# Side-chain swaps in a nanobody against a DUF2835 family protein

The target is a DUF2835 family protein from Nitrospirota: MPEVRVFLDISAQEFLAYYQGRADAVLARANDGRTVQFPARVLRPFLTRQGIVGEFLIRFDEQQKFVAIQRLHEEAPPSRTSETS

The starting nanobody, numbered sequentially like the target, is: QVQLQESGGGLVQAGGSLRLSCTTSGFTFSRGAISWFRQAPGEEREFVGAIYAFGGSTDYADSVKGRFTISRDNAKNTFYLQMNSLKTEDTAVYYCAATVVRRGKPSFLNNYGYWGQGTQVTVSS

The predicted pose of the binder on its target:
Amino acid sequence: MPEVRVFLDISAQEFLAYYQGRADAVLARANDGRTVQFPARVLRPFLTRQGIVGEFLIRFDEQQKFVAIQRLHEEAPPSRTSETS
Amino acid sequence: QVQLQESGGGLVQAGGSLRLSCTTSGFTFSRGAISWFRQAPGEEREFVGAIYAFGGSTDYADSVKGRFTISRDNAKNTFYLQMNSLKTEDTAVYYCAATVVRRGKPSFLNNYGYWGQGTQVTVSS
Repeated sequence: MPEVRVFLDISAQEFLAYYQGRADAVLARANDGRTVQFPARVLRPFLTRQGIVGEFLIRFDEQQKFVAIQRLHEEAPPSRTSETS
Repeated sequence: QVQLQESGGGLVQAGGSLRLSCTTSGFTFSRGAISWFRQAPGEEREFVGAIYAFGGSTDYADSVKGRFTISRDNAKNTFYLQMNSLKTEDTAVYYCAATVVRRGKPSFLNNYGYWGQGTQVTVSS
């Protein structure tokens, strides 16, 4: 299956404003320079107060239809010097 | 600098067919999509379908699936909307729109695009 990596940096305000339209597809530029499309709603589980930020792996079927998305995390070694919240 | 012009609209009997054209200039399709929308008087603009650079994939609104087909003619920077089995409900002004993706920012089909001026399609019973 074709897979692409995309970096997204969408503020929460941008994300909400963008869904006022009737078209559901999002176009994003992949790291390899290709432009891909997928349903905007699949991003909602990743929405936080910081918006949708990070690198994602998106899989498509043989007809280039969306199959799956996952956030790619680079787990840093625990530099757990941060205070307890 | 990006320009789109629709053509091919007209009057057609229900059950008939019509092909619309969208001629583009200054648009690089490899980085985006071409979409078709329509608007009837007093109604909001409605998504009809799109053709994407990635995989040459197409999407269609449920109301037109199986009746409408979007295609591309690379030689003329022209995109087509083939409309078959037309119904009176298909009467509207039809617009093509080009959506391009900016570096680092995603785009929605109807928010970050260029629009043509539209072509009228009238389906009579």

All structures here are modelled, and the binding effects are predicted from them rather than measured.

1. The first mutant carries Arg31 to His, Asn111 to Asp and Tyr112 to Asp, and is predicted to outperform the starting nanobody. In CDR1, Arg31 puts a positive charge close to the target's Arg29. His31 instead rests against that arginine and hydrogen-bonds to target Thr35. CDR3 positions 111 and 112 make no steady contact before or after. Relief of charge repulsion is a plausible reason for the gain, though no swap is tested alone. All three go into the parent sequence, the best design so far.

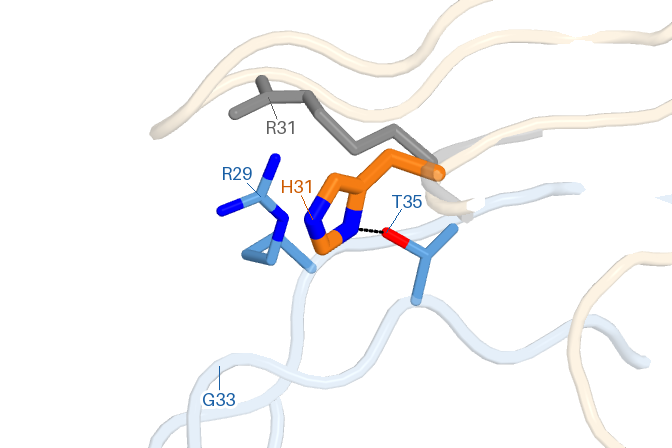
Arg31 to His beside target Arg29, Gly33 and Thr35, with the old side chain gray, the new one orange and target residues blue. In every panel, a dashed line is a polar contact in that particular model; the text counts only contacts that most of the models share.

2. With Gly55 to Asp, binding is predicted to be strongly disfavoured relative to the parent sequence. This CDR2 glycine only grazes target Gln64, and the mutant cannot be placed reliably on the target. The loop may need glycine's backbone freedom, or have no room for a side chain.

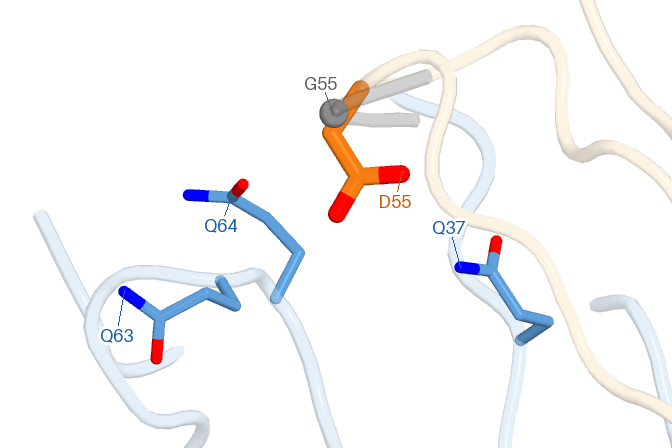
Gly55 to Asp, laid onto the parent's pose, with target Gln37, Gln63 and Gln64.

3. The complex with Tyr52 to Arg, Ser57 to Leu and Thr58 to Tyr is modelled as far weaker than the parent's. In CDR2, Tyr52 lies against target Ala25, Leu27 and Gln37, Ser57 hydrogen-bonds to the backbone of target Gln63, and the Thr58 backbone bonds to target Lys65. No convincing pose survives. Putting a charge beside Leu27 and removing the serine hydroxyl could both hurt, but I cannot apportion the blame.

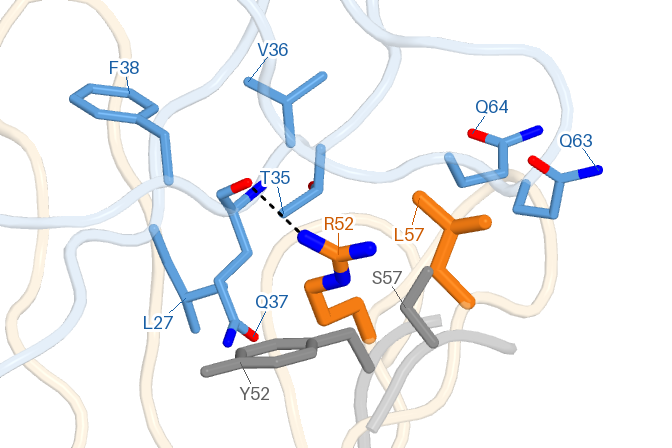
Tyr52 to Arg and Ser57 to Leu among target residues including Leu27, Gln37 and Gln63.

4. My read on Gly55 to His is a large predicted loss of affinity. The light touch on target Gln64 again gives way to an uncertain pose. Since an acid and an imidazole both fare badly, I suspect that losing glycine matters more than charge. Gly55 stays.

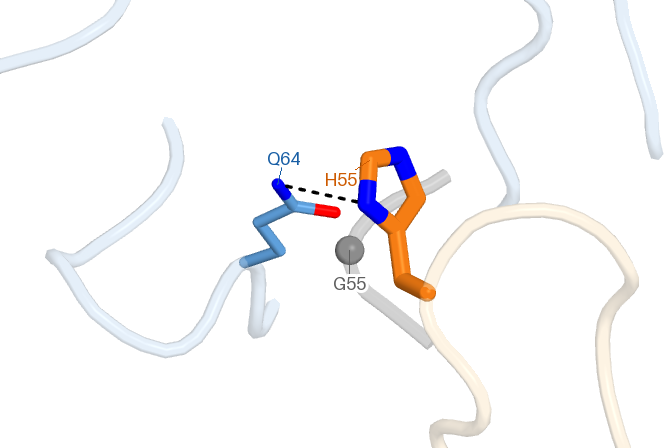
Gly55 to His beside target Gln64.

5. This mutant carries Thr99 to Val, Arg102 to Lys and Asn110 to Ser, all in CDR3, and is expected to bind better than the parent sequence. Thr99 only brushes target Leu27, whereas valine, with a methyl in place of the hydroxyl, packs against it. Lys102 just reaches target Arg29, where Arg102 had no steady partner, and Ser110 keeps only a glancing contact with target Arg22. Nearby, binder Val101 settles on Arg29, and Arg103 and Gly104 gain hydrogen bonds to target Asn31 and Asp9, while Leu109 leaves target Ala25. The loop seems better seated overall, and the three swaps are kept together.

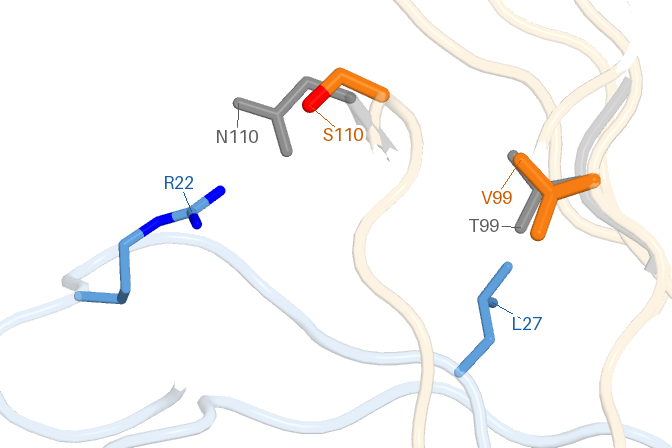
Asn110 to Ser and Thr99 to Val with target Arg22 and Leu27, the old binder laid onto the new pose.

6. With Ala53 to Ser, the predicted interaction is favoured. The CDR2 alanine has no steady contact, and serine lightly touches target Thr35. The binder's Ser30 backbone also gains a hydrogen bond to Thr35, while Arg103 loses its bond to target Asn31. The benefit may be indirect, through the seating of CDR1 on this target strand. Ser53 joins the parent sequence.

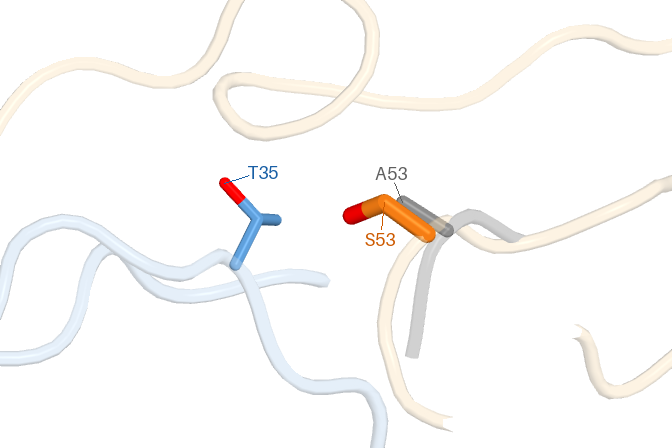
Ala53 to Ser beside target Thr35.

7. The Asp111 to Asn mutant is computed to bind much less tightly than the parent sequence. By now Asp111 has found partners: it packs and hydrogen-bonds with target Tyr18 and forms a salt bridge with target Arg22. Neutral asparagine keeps only the packing. Backbone hydrogen bonds to target Thr35 and Arg29 also go, and gains elsewhere do not compensate. The negative charge seems to matter in this pose, and Asp111 stays.

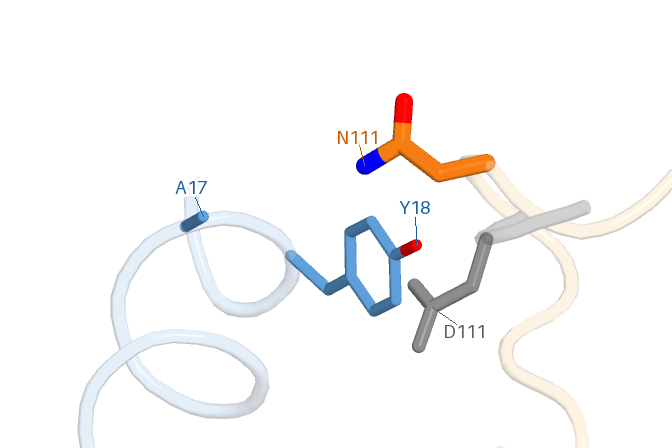
Asp111 to Asn with target Ala17 and Tyr18, the old binder laid onto the new pose.

8. I read Val100 to Ile as a predicted loss of affinity. Neither side chain at this CDR3 position contacts the target steadily. Over in CDR2, Phe54 trades target Gln37 for Val4, but the contacts do not really explain the result.

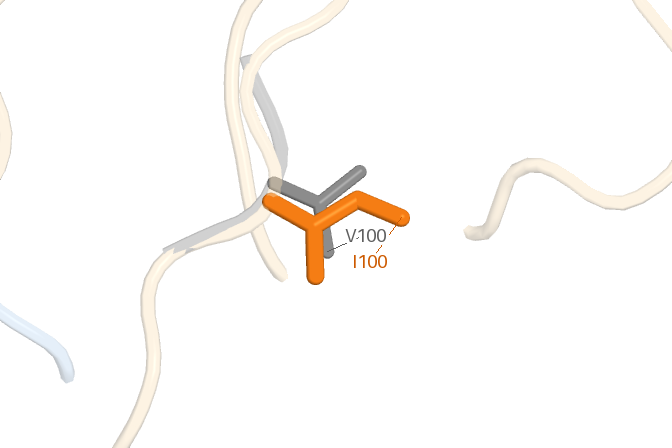
Val100 to Ile, with no target residue close enough to draw.

9. A binder carrying Gly32 to Asn, Ser107 to Trp and Phe108 to Ile is predicted to fall far short of the parent sequence. In the parent, the backbones of Gly32 and Ser107 hydrogen-bond to target Thr35 and Leu27, and Phe108 fills a broad target site that includes Tyr18, Tyr19, Val26 and Ala40. The mutant has no dependable pose. Isoleucine probably cannot cover what the ring covers, and either of the other swaps could add crowding.

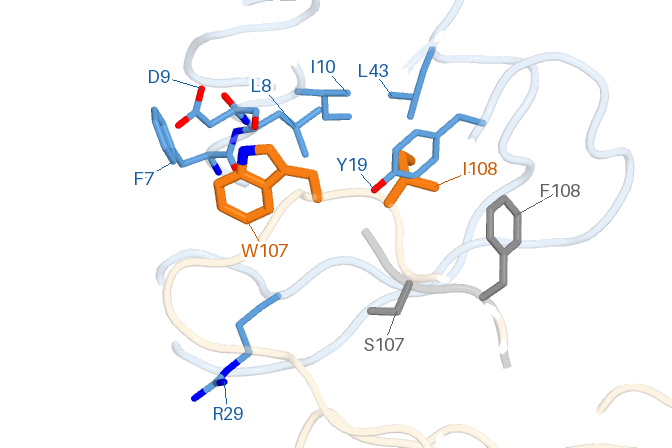
Phe108 to Ile and Ser107 to Trp, laid onto the parent's pose, with target residues including Leu8, Ile10, Tyr19 and Arg29.

10. With Ser30 to Ile, Ser107 to Ile and Phe108 to Tyr, modelled binding is disfavoured. Both isoleucines keep their backbone hydrogen bonds, and Ile30 adds packing against target Gly33 and Arg34. Tyr108 bonds to the backbone of target Tyr19 but loses Ala40, and binder Phe54 slips off target Gln37 as its neighbours gain hydrogen bonds. Burying the tyrosine hydroxyl may carry a cost, but the contacts give no clear cause, and new ones evidently need not make a better design.

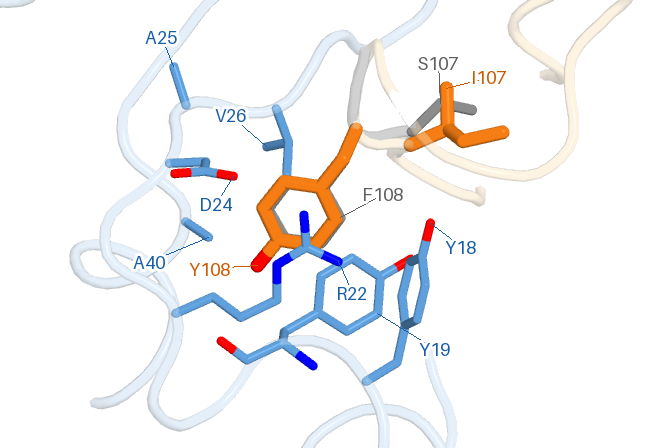
Phe108 to Tyr and Ser107 to Ile with target residues including Tyr18, Tyr19, Val26 and Ala40.

11. The complex with Phe54 to Val, Gly104 to His and Ser107 to Leu is expected to be much weaker than the parent's. Phe54 normally covers target Val36, Gln37, Phe60 and Gln64. Gly104 pairs backbone to backbone with target Phe7 and Asp9, as Ser107 does with Leu27. The mutant finds no clear binding mode. Shrinking the aromatic anchor or crowding either strand pairing could account for that.

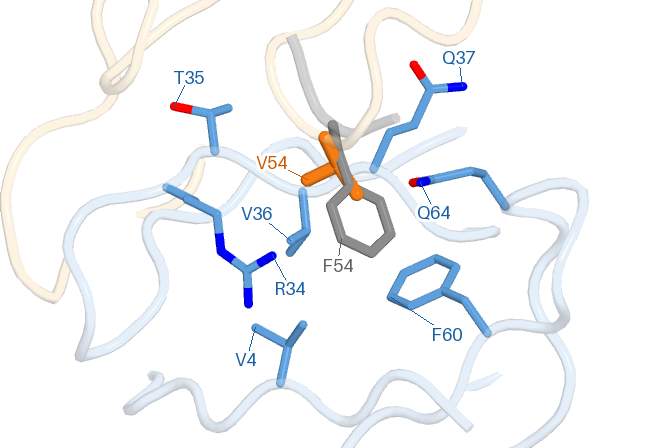
Phe54 to Val among target residues including Val36, Gln37, Phe60 and Gln64.

12. My read on Lys102 to Arg, Ser107 to Ala and Asp111 to Asn is a large drop in predicted affinity. Ala107 keeps the backbone bond to target Leu27, and Arg102 gives up only a faint contact with target Arg29. Asn111 again loses the hydrogen bond to target Tyr18 and the salt bridge with Arg22. That swap is very costly alone in mutant 7, so it is the likeliest cause here.

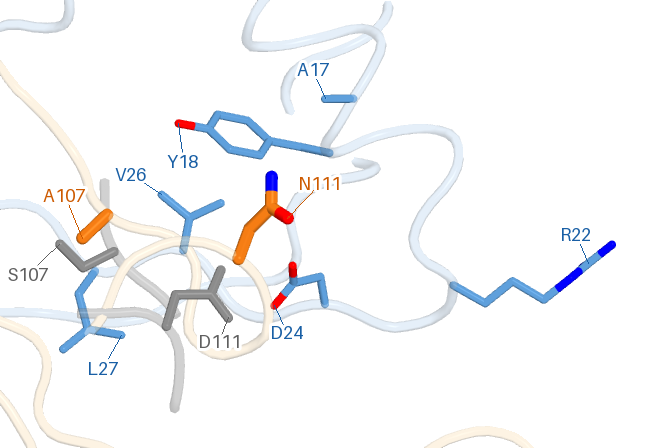
Ser107 to Ala and Asp111 to Asn with target residues including Tyr18, Arg22 and Leu27.

13. This mutant carries Val101 to Tyr and is predicted to bind far worse than the parent sequence. Val101 nestles among target Leu27, Ala28, Arg29 and Thr35, with its backbone bonded to Arg29. With tyrosine, the binder's placement becomes uncertain. The ring is probably too large for a spot where CDR3 lies so close to the target's strands.

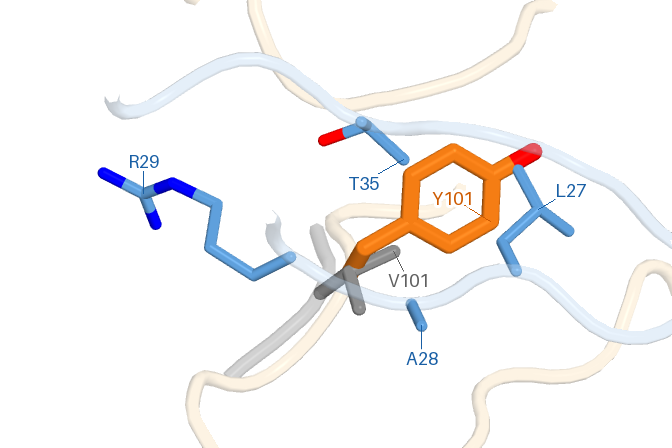
Val101 to Tyr, laid onto the parent's pose, with target Leu27, Ala28, Arg29 and Thr35.

14. With Ser107 to Tyr, the computed interaction is heavily disfavoured. Ser107 holds target Leu27 through the backbone, and the mutant yields no trustworthy pose. Mutants with alanine or isoleucine here keep that bond, while those with tryptophan or leucine lose the pose, all alongside other swaps. I infer that side chains reaching far from the backbone fit poorly.

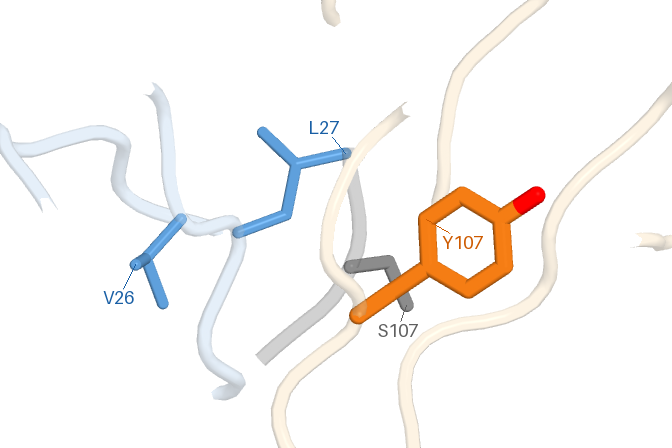
Ser107 to Tyr beside target Val26 and Leu27.

15. The Arg103 to Glu mutant is predicted to bind far less tightly than the parent sequence. Arg103 in CDR3 lies against target Phe7 and forms a salt bridge with Glu55. Glutamate loses both and merely skims target Arg29, presumably because it is repelled by the arginine's acidic partner. CDR2 picks up contacts, including a salt bridge from Asp59 to target Lys65, but CDR1 loses backbone bonds to target Thr35.

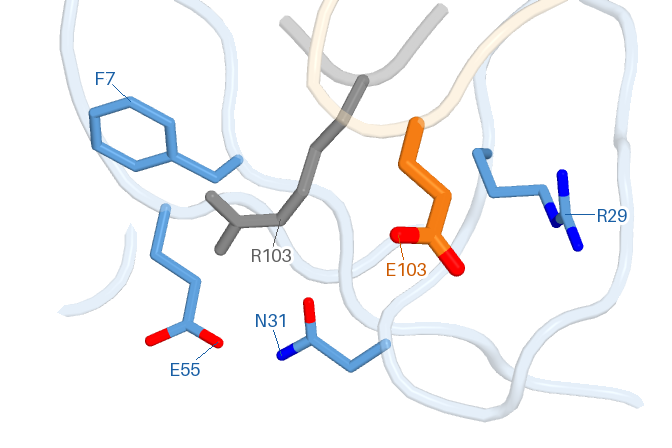
Arg103 to Glu with target Phe7, Arg29, Asn31 and Glu55.

16. I read His31 to Asn, Val99 to Thr and Phe108 to Glu as a large loss of modelled affinity. The swaps alter the binder's partners for target Arg29, Leu27 and the site around Tyr18 and Tyr19, and no reliable pose emerges. A carboxylate in that largely nonpolar site looks the most damaging, though it is not tested alone. The parent sequence stands.

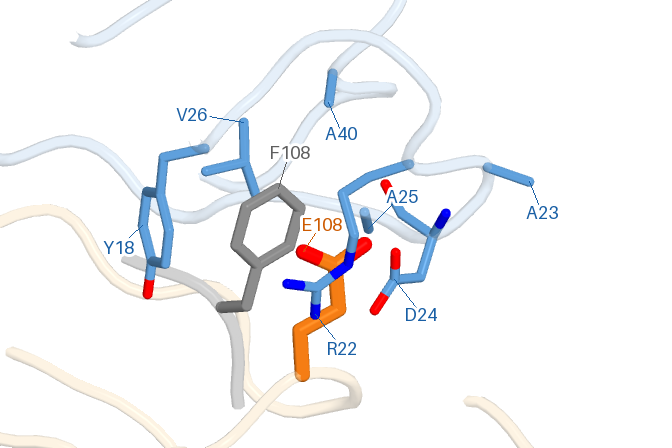
Phe108 to Glu, laid onto the parent's pose, with target residues including Tyr18, Arg22, Asp24 and Val26.

The best design overall is mutant 6, which combines Arg31 to His, Ala53 to Ser, Thr99 to Val, Arg102 to Lys, Asn110 to Ser, Asn111 to Asp and Tyr112 to Asp. It is predicted to bind far better than the starting nanobody, with moderate confidence in the interface.

Its sequence is: QVQLQESGGGLVQAGGSLRLSCTTSGFTFSHGAISWFRQAPGEEREFVGAIYSFGGSTDYADSVKGRFTISRDNAKNTFYLQMNSLKTEDTAVYYCAAVVVKRGKPSFLSDDGYWGQGTQVTVSS

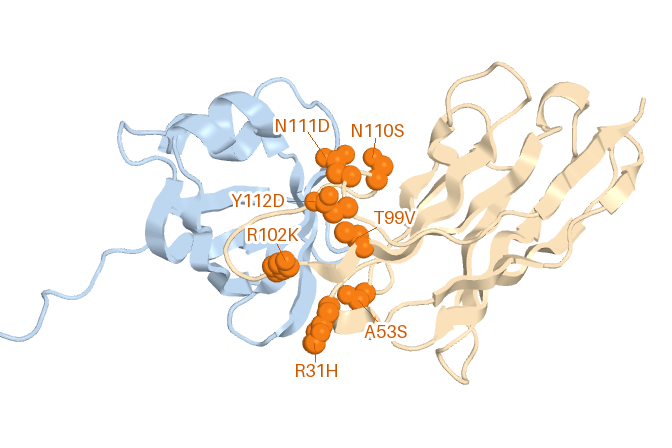
The whole final complex, with the target pale blue, the binder pale orange and side chains that differ from the start as orange spheres.

The predictions favour a binder whose CDR3 pairs with the target's strands through the backbones of small residues, Gly104 and Ser107. Around them, Val99, Val101 and Leu109 supply aliphatic cover for target Leu27, Pro106 tucks against target Leu8 and Ile10, and Phe108 fills the site by target Tyr18 and Tyr19. Charges should be complementary, with binder Arg103, Lys105 and Asp111 facing target Glu55, Glu14 and Arg22 respectively. In the other loops, the favoured design has histidine at 31 beside target Arg29, serine at 53 near target Thr35, and aromatic rings at 52 and 54.

The predictions argue most directly against replacing Gly55, putting tyrosine at 101 or 107, reversing the charge at 103 and neutralising 111, and less strongly against enlarging Val100. Giving up the rings at 52, 54 or 108 also looks costly, though that evidence comes only from combined swaps.